# Reshaping a minibinder for a Kitasatospora carrier domain

The starting design was a helical minibinder of 93 residues that laid its first two helices against a carrier domain-containing protein from Kitasatospora. All structures and binding outcomes described here were computed, not measured.

Target sequence, possibly one domain of the protein: MSTVLEQPLLRGVAAEVAALLAERGERDGGFEPSSRFHDDLGFDSVMLMQLKYRIETRFPELGELSLADMVDGLTDVATLAGHLAELAEEDR

Starting design: MSAEEELELIYARLVLLYLKLTSKPGKKVSRKFKRRFRRIMRKSEKLLEKFGPKVAFKIVAPEFKEFFKEFDEEFGSSDAEEMFKEIEKELLR

Predicted complex (target, then binder):
């Protein structure tokens, strides 16, 4: 039940991650849902903030996110999507 | 860049430090440690609303420093507190 939104969120988060990697010059930066933001994708603090902004813009129903809201999901792409799905269920 | 954006970027750096430290193989990070890090971040967010970013960070910086020091002691590392101090220096310039 709480995972109903996870697939659209995973696709959207992955799209925004791909966009940020492309801006860094990694046009076909292949990654998996299990790819870790720090260890595998090399995110820095600017990219993390840009991802937050992009997620807020793509999914306005989540409202403004704080890093405290996100931190438990920031291990990898799939975990973030699942965590955001849980947050969306709480706001309904 | 607004003051709120500057503070949020610094918290992003702290989050990345936290992720780097907690993702290492063989480390078992308790729920208590995870909750404590999140609690310090939320405290800072509340203080930002009241006092602005410089004062908010001055109040919470000792709590972050203690958190990373305890992390080093718990897991036998030597670099978490040092890496936090580098972030702190950049803030207090």
């Amino acid at each position: 039940m709480s995972t109903v939104l996870e697939q659209p969120l995973l696709r959207g988060v992955a799209a925004e991650v791909a966009a940020l990697l492309a801006e860094r010059g990694e046009r076909d930066g292949g990654f998996e849902p299990s790819s870790r933001f720090h260890d595998d994708l090399g995110f820095d603090s600017v990219m993390l903030m840009q991802l937050k902004y992009r997620i807020e813009t793509r999914f306005p129903e989540l409202g403004e996110l704080s890093l405290a809201d996100m931190v438990d999901g920031l291990t990898d792409v799939a975990t973030l999507a699942g965590h955001l799905a849980e947050l969306a269920e709480e706001d309904r | 860049m607004s003051a709120e954006e500057e503070l949020e970027l610094i918290y992003a750096r702290l989050v990345l430090l936290y992720l780097k430290l907690t993702s290492k193989p063989g480390k078992k990070v308790s729920r208590k440690f995870k909750r404590r890090f999140r609690r310090i971040m939320r405290k800072s967010e509340k203080l930002l609303e009241k006092f602005g970013p410089k004062v908010a960070f001055k109040i919470v910086a000792p709590e972050f420093k203690e958190f990373f020091k305890e992390f080093d002691e718990e897991f036998g590392s030597s670099d978490a507190e040092e890496m936090f101090k580098e972030i702190e220096k950049e803030l207090l310039r």

Along binder helix 1, Glu8, Leu9, Ala12 and Leu16 covered the target surface around Ser45 and Met49, while Val15, Tyr18 and Leu19 met the target's Val71 and Leu74. From helix 2, Phe37 and Met41 added nonpolar contacts, Arg38 and Arg42 formed salt bridges with target Asp72 and Asp69, and Glu45 hydrogen-bonded to target Ser66.

Each design was made from the best binder so far, the incumbent, and compared with it. All replacements were in the binder.

## 1. Leu9→Phe, Ala12→Glu and Tyr18→Phe

Together, Leu9→Phe, Ala12→Glu and Tyr18→Phe were likely a large setback for predicted binding. On helix 1, Leu9 had rested against target Ser45 and Val46, Ala12 against target Ser45 and Met49, and Tyr18 against target Val71. The variant could not be placed reliably. A charged glutamate may have fitted poorly in alanine's small space, but no replacement was tested alone.

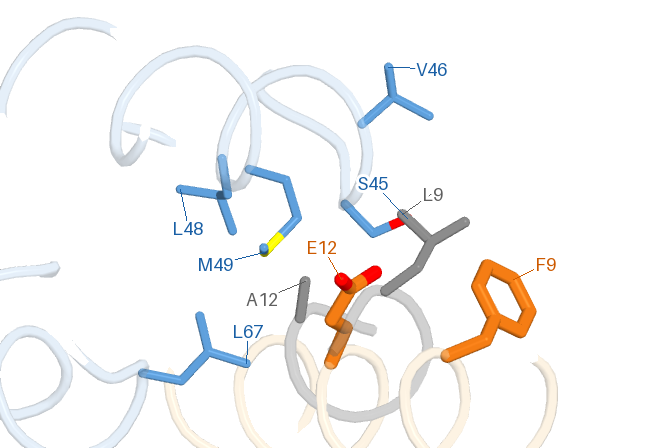
Ala12→Glu and Leu9→Phe near target Ser45, Val46 and Met49, with old side chains gray, new ones orange and target residues blue. Only one of the repeated predictions is pictured each time, with dashes for its possible hydrogen bonds; the discussion ignores those that don't recur across predictions.

## 2. Val55→Glu

With Val55→Glu, the binder's predicted hold on the target was essentially unchanged. Neither valine nor glutamate made lasting contact from this helix 3 position, which probably explains why the new charge was tolerated. The starting design remained the incumbent.

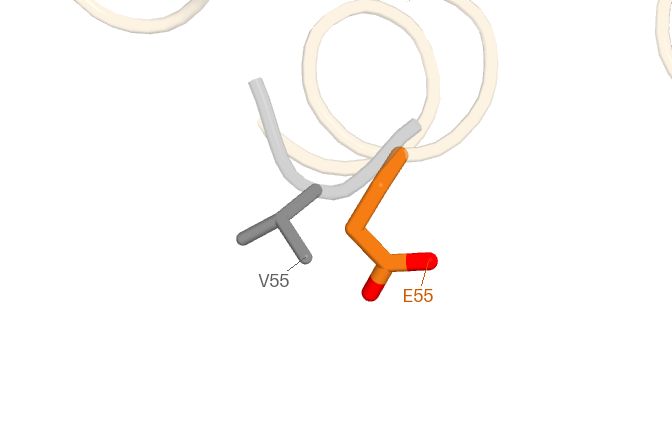
Val55→Glu, with no target residue close enough to be drawn.

## 3. Val15→Tyr, Leu19→Gly and Arg38→Phe

The combination of Val15→Tyr, Leu19→Gly and Arg38→Phe merited a look because it severely impaired predicted binding. Val15 and Leu19 had met target Val71 and Leu74, respectively, and Arg38 had paired with target Asp72. No dependable binding arrangement emerged for the variant. Added bulk, a deleted side chain and a lost charge were all plausible causes, and the set was dropped.

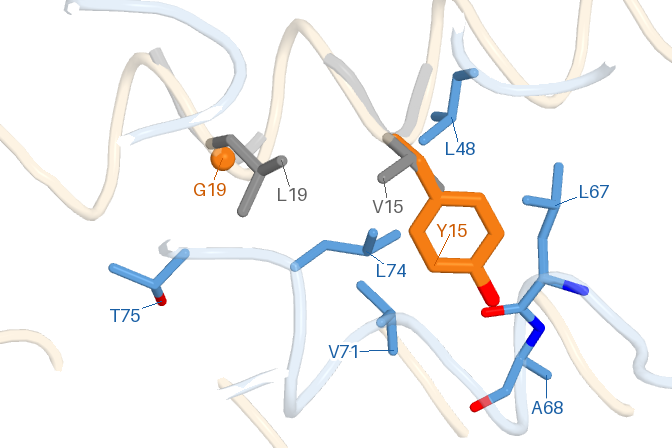
Val15→Tyr and Leu19→Gly, with the variant laid onto the earlier design's pose, near target Leu48, Val71 and Leu74.

## 4. Val15→Leu

Where Val15→Leu was made, computed affinity slipped. Valine had sat against target Val71, whereas the leucine variant's position on the target was uncertain. Both side chains are hydrophobic, but leucine is longer and branches farther from the backbone, so this helix 1 site may have required a compact shape. Valine stayed.

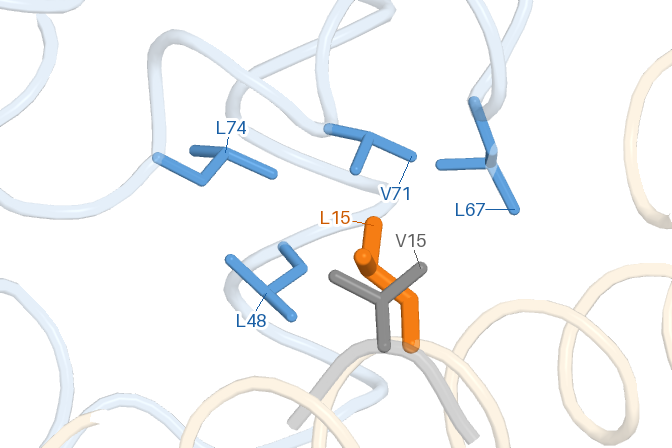
Val15→Leu among target Leu48, Leu67, Val71 and Leu74.

## 5. Glu45→Gln

Glu45→Gln was predicted to be a wash. On helix 2, glutamate had hydrogen-bonded to target Ser66, while the similarly sized, neutral glutamine only grazed target Ser66 and Ala68. Neither the charge nor the bond seemed essential in this background, but the replacement offered no gain and was not kept.

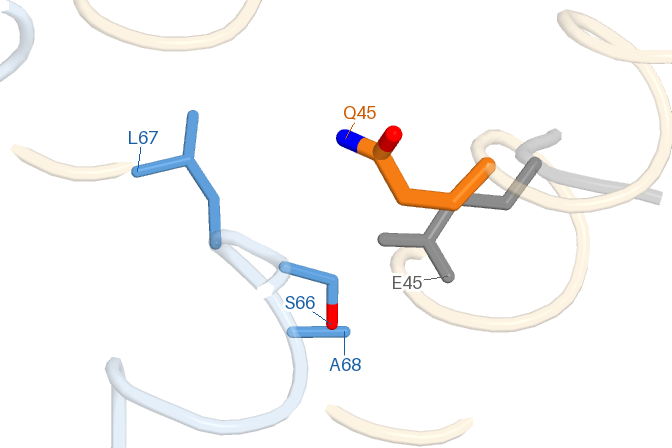
Glu45→Gln beside target Ser66, Leu67 and Ala68.

## 6. Leu19→Phe

With Leu19→Phe, the modelled hold on the target loosened sharply. Leucine had reached from helix 1 to target Leu74, and its replacement left no trustworthy model of the complex. Hydrophobic character alone was apparently insufficient: a broad, rigid ring may not have fitted where leucine did. The incumbent stood.

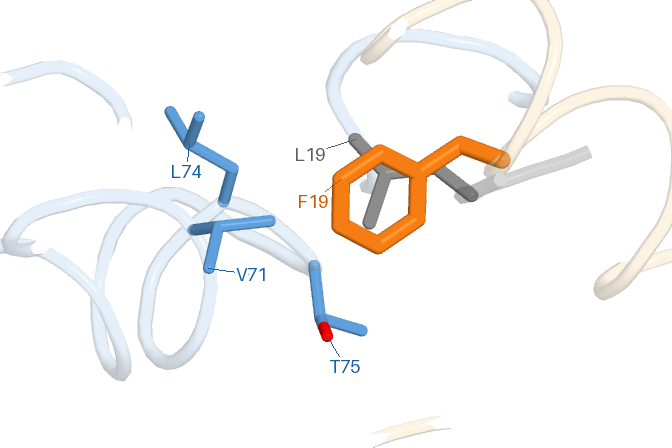
Leu19→Phe near target Val71, Leu74 and Thr75.

## 7. Leu9→Asp

Leu9→Asp was instructive because it hardly moved predicted binding. Leucine's packing against target Ser45 and Val46 gave way to a hydrogen bond between aspartate and that serine. The polar contact may have offset the lost packing, or this helix 1 position may have contributed little. Leucine was retained.

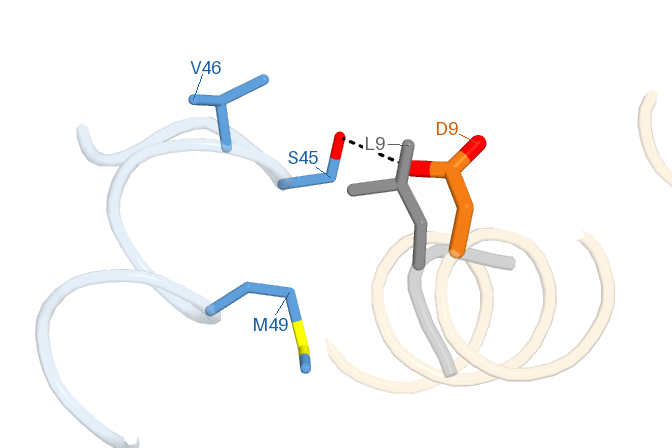
Leu9→Asp beside target Ser45, Val46 and Met49.

## 8. Arg38→Tyr

Where Arg38→Tyr was introduced, predicted affinity fell. Arginine had lain across target Ala68 and Val71 and formed a salt bridge with target Asp72. Tyrosine still touched the valine and hydrogen-bonded to the aspartate, but lost the alanine contact. A neutral hydroxyl was probably a poor substitute for a positive charge beside this acidic patch, and arginine stayed.

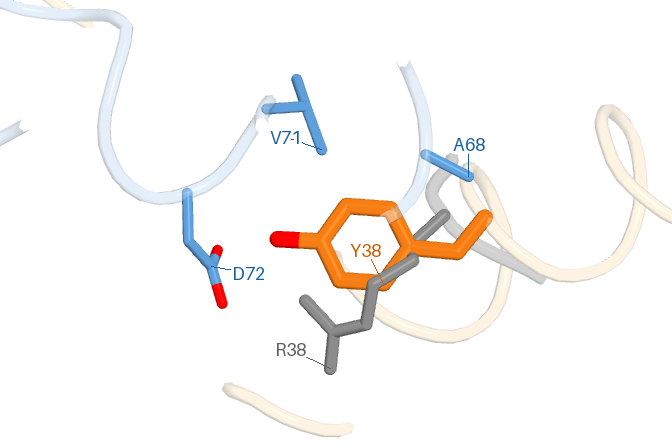
Arg38→Tyr with target Ala68, Val71 and Asp72.

## 9. Leu16→Met

Leu16→Met was likely an improvement, according to the modelling. Leucine had contacted target His38, Asp44, Ser45 and Leu48 from helix 1. Methionine kept all of these and also reached target Phe43. Its longer, unbranched side chain presumably followed the surface more closely while remaining nonpolar. This design became the incumbent.

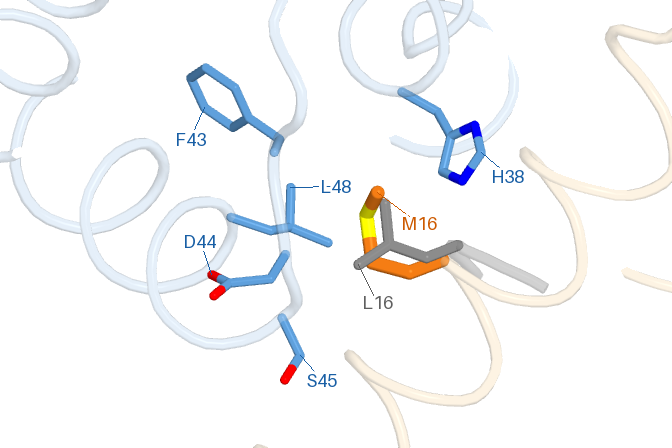
Leu16→Met among target His38, Phe43, Asp44, Ser45 and Leu48.

## 10. Arg13→Trp, Lys20→Phe and Phe37→Leu

With Arg13→Trp, Lys20→Phe and Phe37→Leu, the predicted hold weakened greatly. The new residues kept their predecessors' partners, target Ser45, His38 and Val71 respectively, although binder Tyr18 lost touch with that valine. These contacts did little to explain so large a decline. Removing two positive charges near an acidic surface may have contributed. None of the replacements was kept.

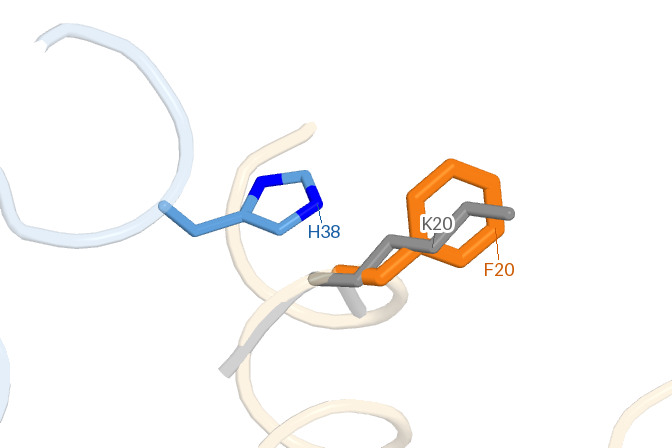
Lys20→Phe next to target His38.

## 11. Tyr11→Leu

Tyr11→Leu deserved attention because it improved predicted binding. Both side chains merely brushed target Leu67, and binder Glu45 lost its hydrogen bond to target Ser66, so the contacts did not account for the gain. Leucine favors helices and might have steadied helix 1. It was carried forward with Met16 in the new incumbent.

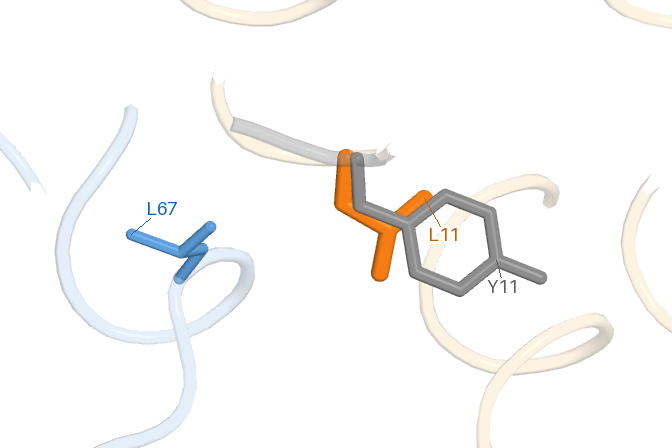
Tyr11→Leu near target Leu67.

## 12. Lys24→Arg

Where Lys24→Arg was made, expected affinity was preserved. This loop position kept its positive charge and had no persistent target contact in either form. Elsewhere, binder Met41 exchanged target Leu67 for Val71, one nonpolar partner for another. The incumbent did not change.

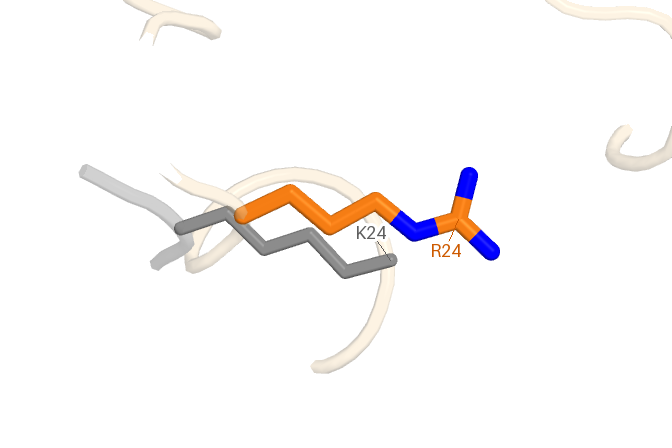
Lys24→Arg, with no target residue near enough to show.

## 13. Glu8→Gln, Ser23→Glu and Lys32→Arg

Glu8→Gln, Ser23→Glu and Lys32→Arg together were predicted to be an improvement. In the incumbent, Glu8 had touched target Met49 and formed a salt bridge with target Lys52. Glutamine gave up the bridge but kept the methionine contact, met target Ser66 and hydrogen-bonded to the backbone of target Leu67.

At the other end of helix 1, Ser23 had bonded to target Asp39 and, through its backbone, to target Arg36. Glutamate kept the latter bond, lay against target Arg36, His38 and Asp39, and bonded to the backbone of the last two. A carboxylate suits backbone NH groups, which may have compensated for the nearby negative charge of target Asp39.

On helix 2, neither Lys32 nor Arg32 engaged the target, while Glu45 regained its bond to target Ser66. The new backbone bonds plausibly helped, though no single replacement could be credited. All three entered the incumbent.

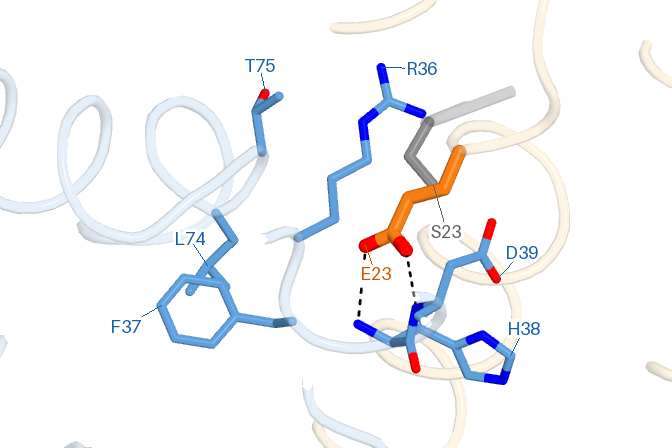
Ser23→Glu near target Arg36, Phe37, His38 and Asp39.

## 14. Glu45→Lys

With Glu45→Lys, the computed hold loosened. Lysine only skimmed target Ser66, to which glutamate had hydrogen-bonded. Binder Gln8 also lost contact with that serine, binder Arg38 left target Ala68, and binder Glu4 approached the like-charged target Glu64. The charge reversal seemed to disturb more than its own site and was rejected.

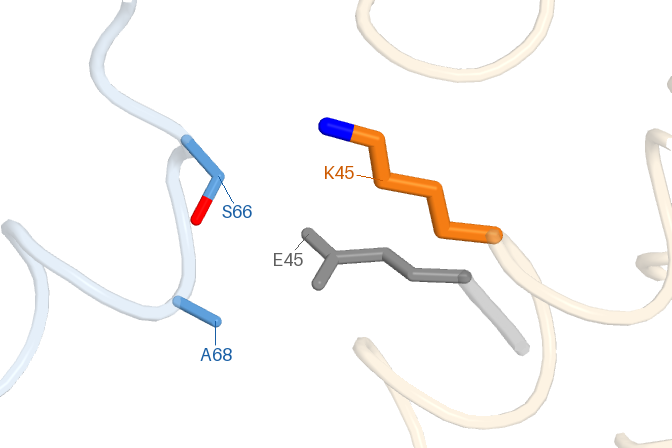
Glu45→Lys beside target Ser66 and Ala68.

## 15. Glu45→Asn

Glu45→Asn was worth examining because it impaired predicted binding without reversing the charge. The shorter asparagine scarcely reached target Ser66 and lost the hydrogen bond. Glutamine had lost that bond harmlessly in design 5, so side-chain length may have mattered, or the bond may have counted for more in the newer incumbent. Glutamate stayed.

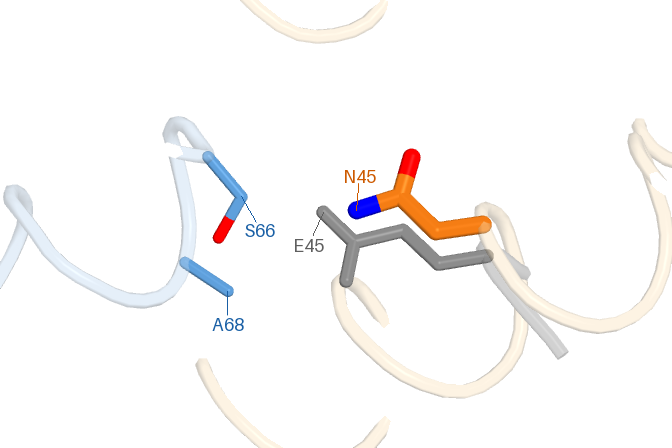
Glu45→Asn with target Ser66 and Ala68.

## 16. Gln8→Arg

Where Gln8→Arg was made, modelled affinity dropped steeply. Glutamine's contacts with target Met49 and Ser66 disappeared, and its bond to the backbone of target Leu67 became a glancing touch. Binder Leu9 shifted from target Met49 to Ser45, and binder Glu45 gained bonds to the backbone of target Leu67 and Ala68, without rescuing the design. Arginine may have been too long, or repelled by target Lys52. Glutamine was retained.

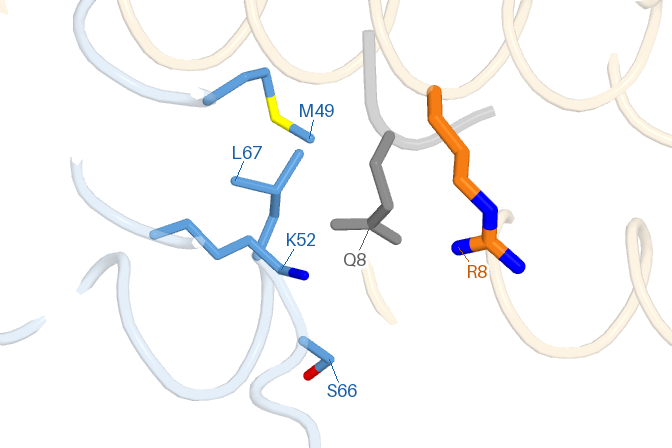
Gln8→Arg among target Met49, Lys52, Ser66 and Leu67.

## 17. Phe57→His, Phe75→Met and Arg93→Asn

Phe57→His, Phe75→Met and Arg93→Asn were likely a major setback for computed binding. None of these positions, two in helix 3 and one at the chain's end, held a target contact before or after. Yet the interface shifted: binder Gln8 lost its contact with target Ser66 and its bond to target Leu67, while binder Glu45 gained similar interactions. Replacing the phenylalanines may have altered the packing behind the binding helices, but the cause remained uncertain. The incumbent stood.

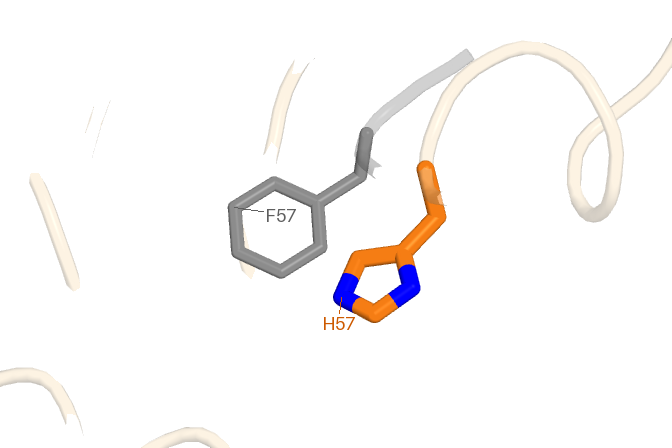
Phe57→His, with no target residue within drawing range.

## 18. Lys24→Arg, Arg36→Lys and Met41→Leu

With Lys24→Arg, Arg36→Lys and Met41→Leu, the predicted hold slackened. Binder position 24 lost its faint contact with target Arg36 and Asp39, and binder position 36 remained out of contact. Leu41 kept methionine's partners, target Leu67, Ala68 and Val71. Although binder Leu9 and Glu45 gained some packing, binder Gln8 lost its interactions with target Met49, Ser66 and Leu67. Branching at position 41 might have nudged the binder, but that effect was not isolated. The set was discarded.

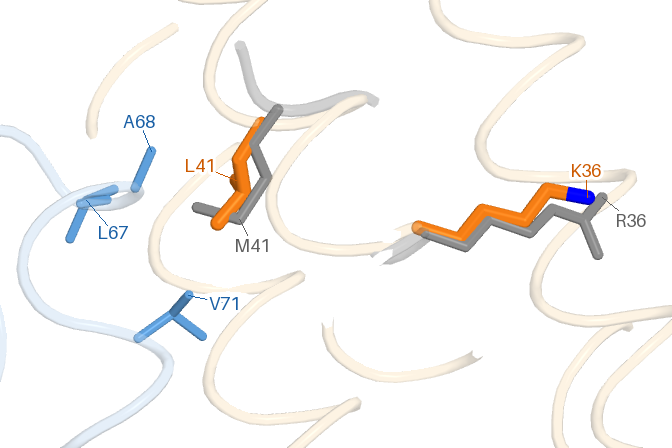
Met41→Leu and Arg36→Lys, shown with target Leu67, Ala68 and Val71.

## The final design

Design 13 was the best overall and was predicted to bind far better than the starting design. It carried Glu8→Gln, Tyr11→Leu, Leu16→Met, Ser23→Glu and Lys32→Arg.

Final sequence: MSAEEELQLILARLVMLYLKLTEKPGKKVSRRFKRRFRRIMRKSEKLLEKFGPKVAFKIVAPEFKEFFKEFDEEFGSSDAEEMFKEIEKELLR

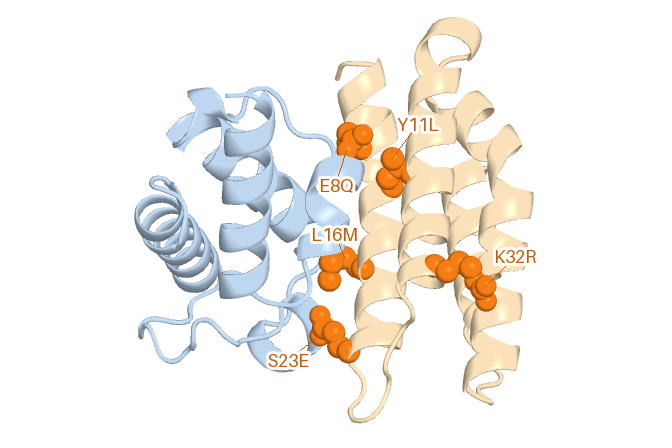
The final complex, with the target pale blue, the binder pale orange and side chains that differ from the start as orange spheres.

## What this target wants from a binder

The predictions favored a closely fitted nonpolar center: compact Val15 against target Leu48 and Val71, flexible Met16 reaching target Phe43, and Leu19 against target Leu74. Binder Phe37 and Met41 completed the packing around target Val71. Leucine was preferred to tyrosine at binder position 11, for reasons the contacts left open.

Around that center, the favored binder placed Arg38 and Arg42 opposite target Asp72 and Asp69, and Glu45 beside target Ser66. Its Gln8 and Glu23, introduced together, hydrogen-bonded to the target backbone at either end of the interface. Binder position 9 was more permissive, accepting aspartate in the starting background.

The predictions argued against larger side chains at binder positions 15 and 19, arginine at 8, tyrosine at 38, and lysine or asparagine at 45. Less directly, they advised caution in trading the positive charges at 13 and 20 for aromatic rings, or in replacing the helix 3 phenylalanines, even though these had no lasting contact with the target.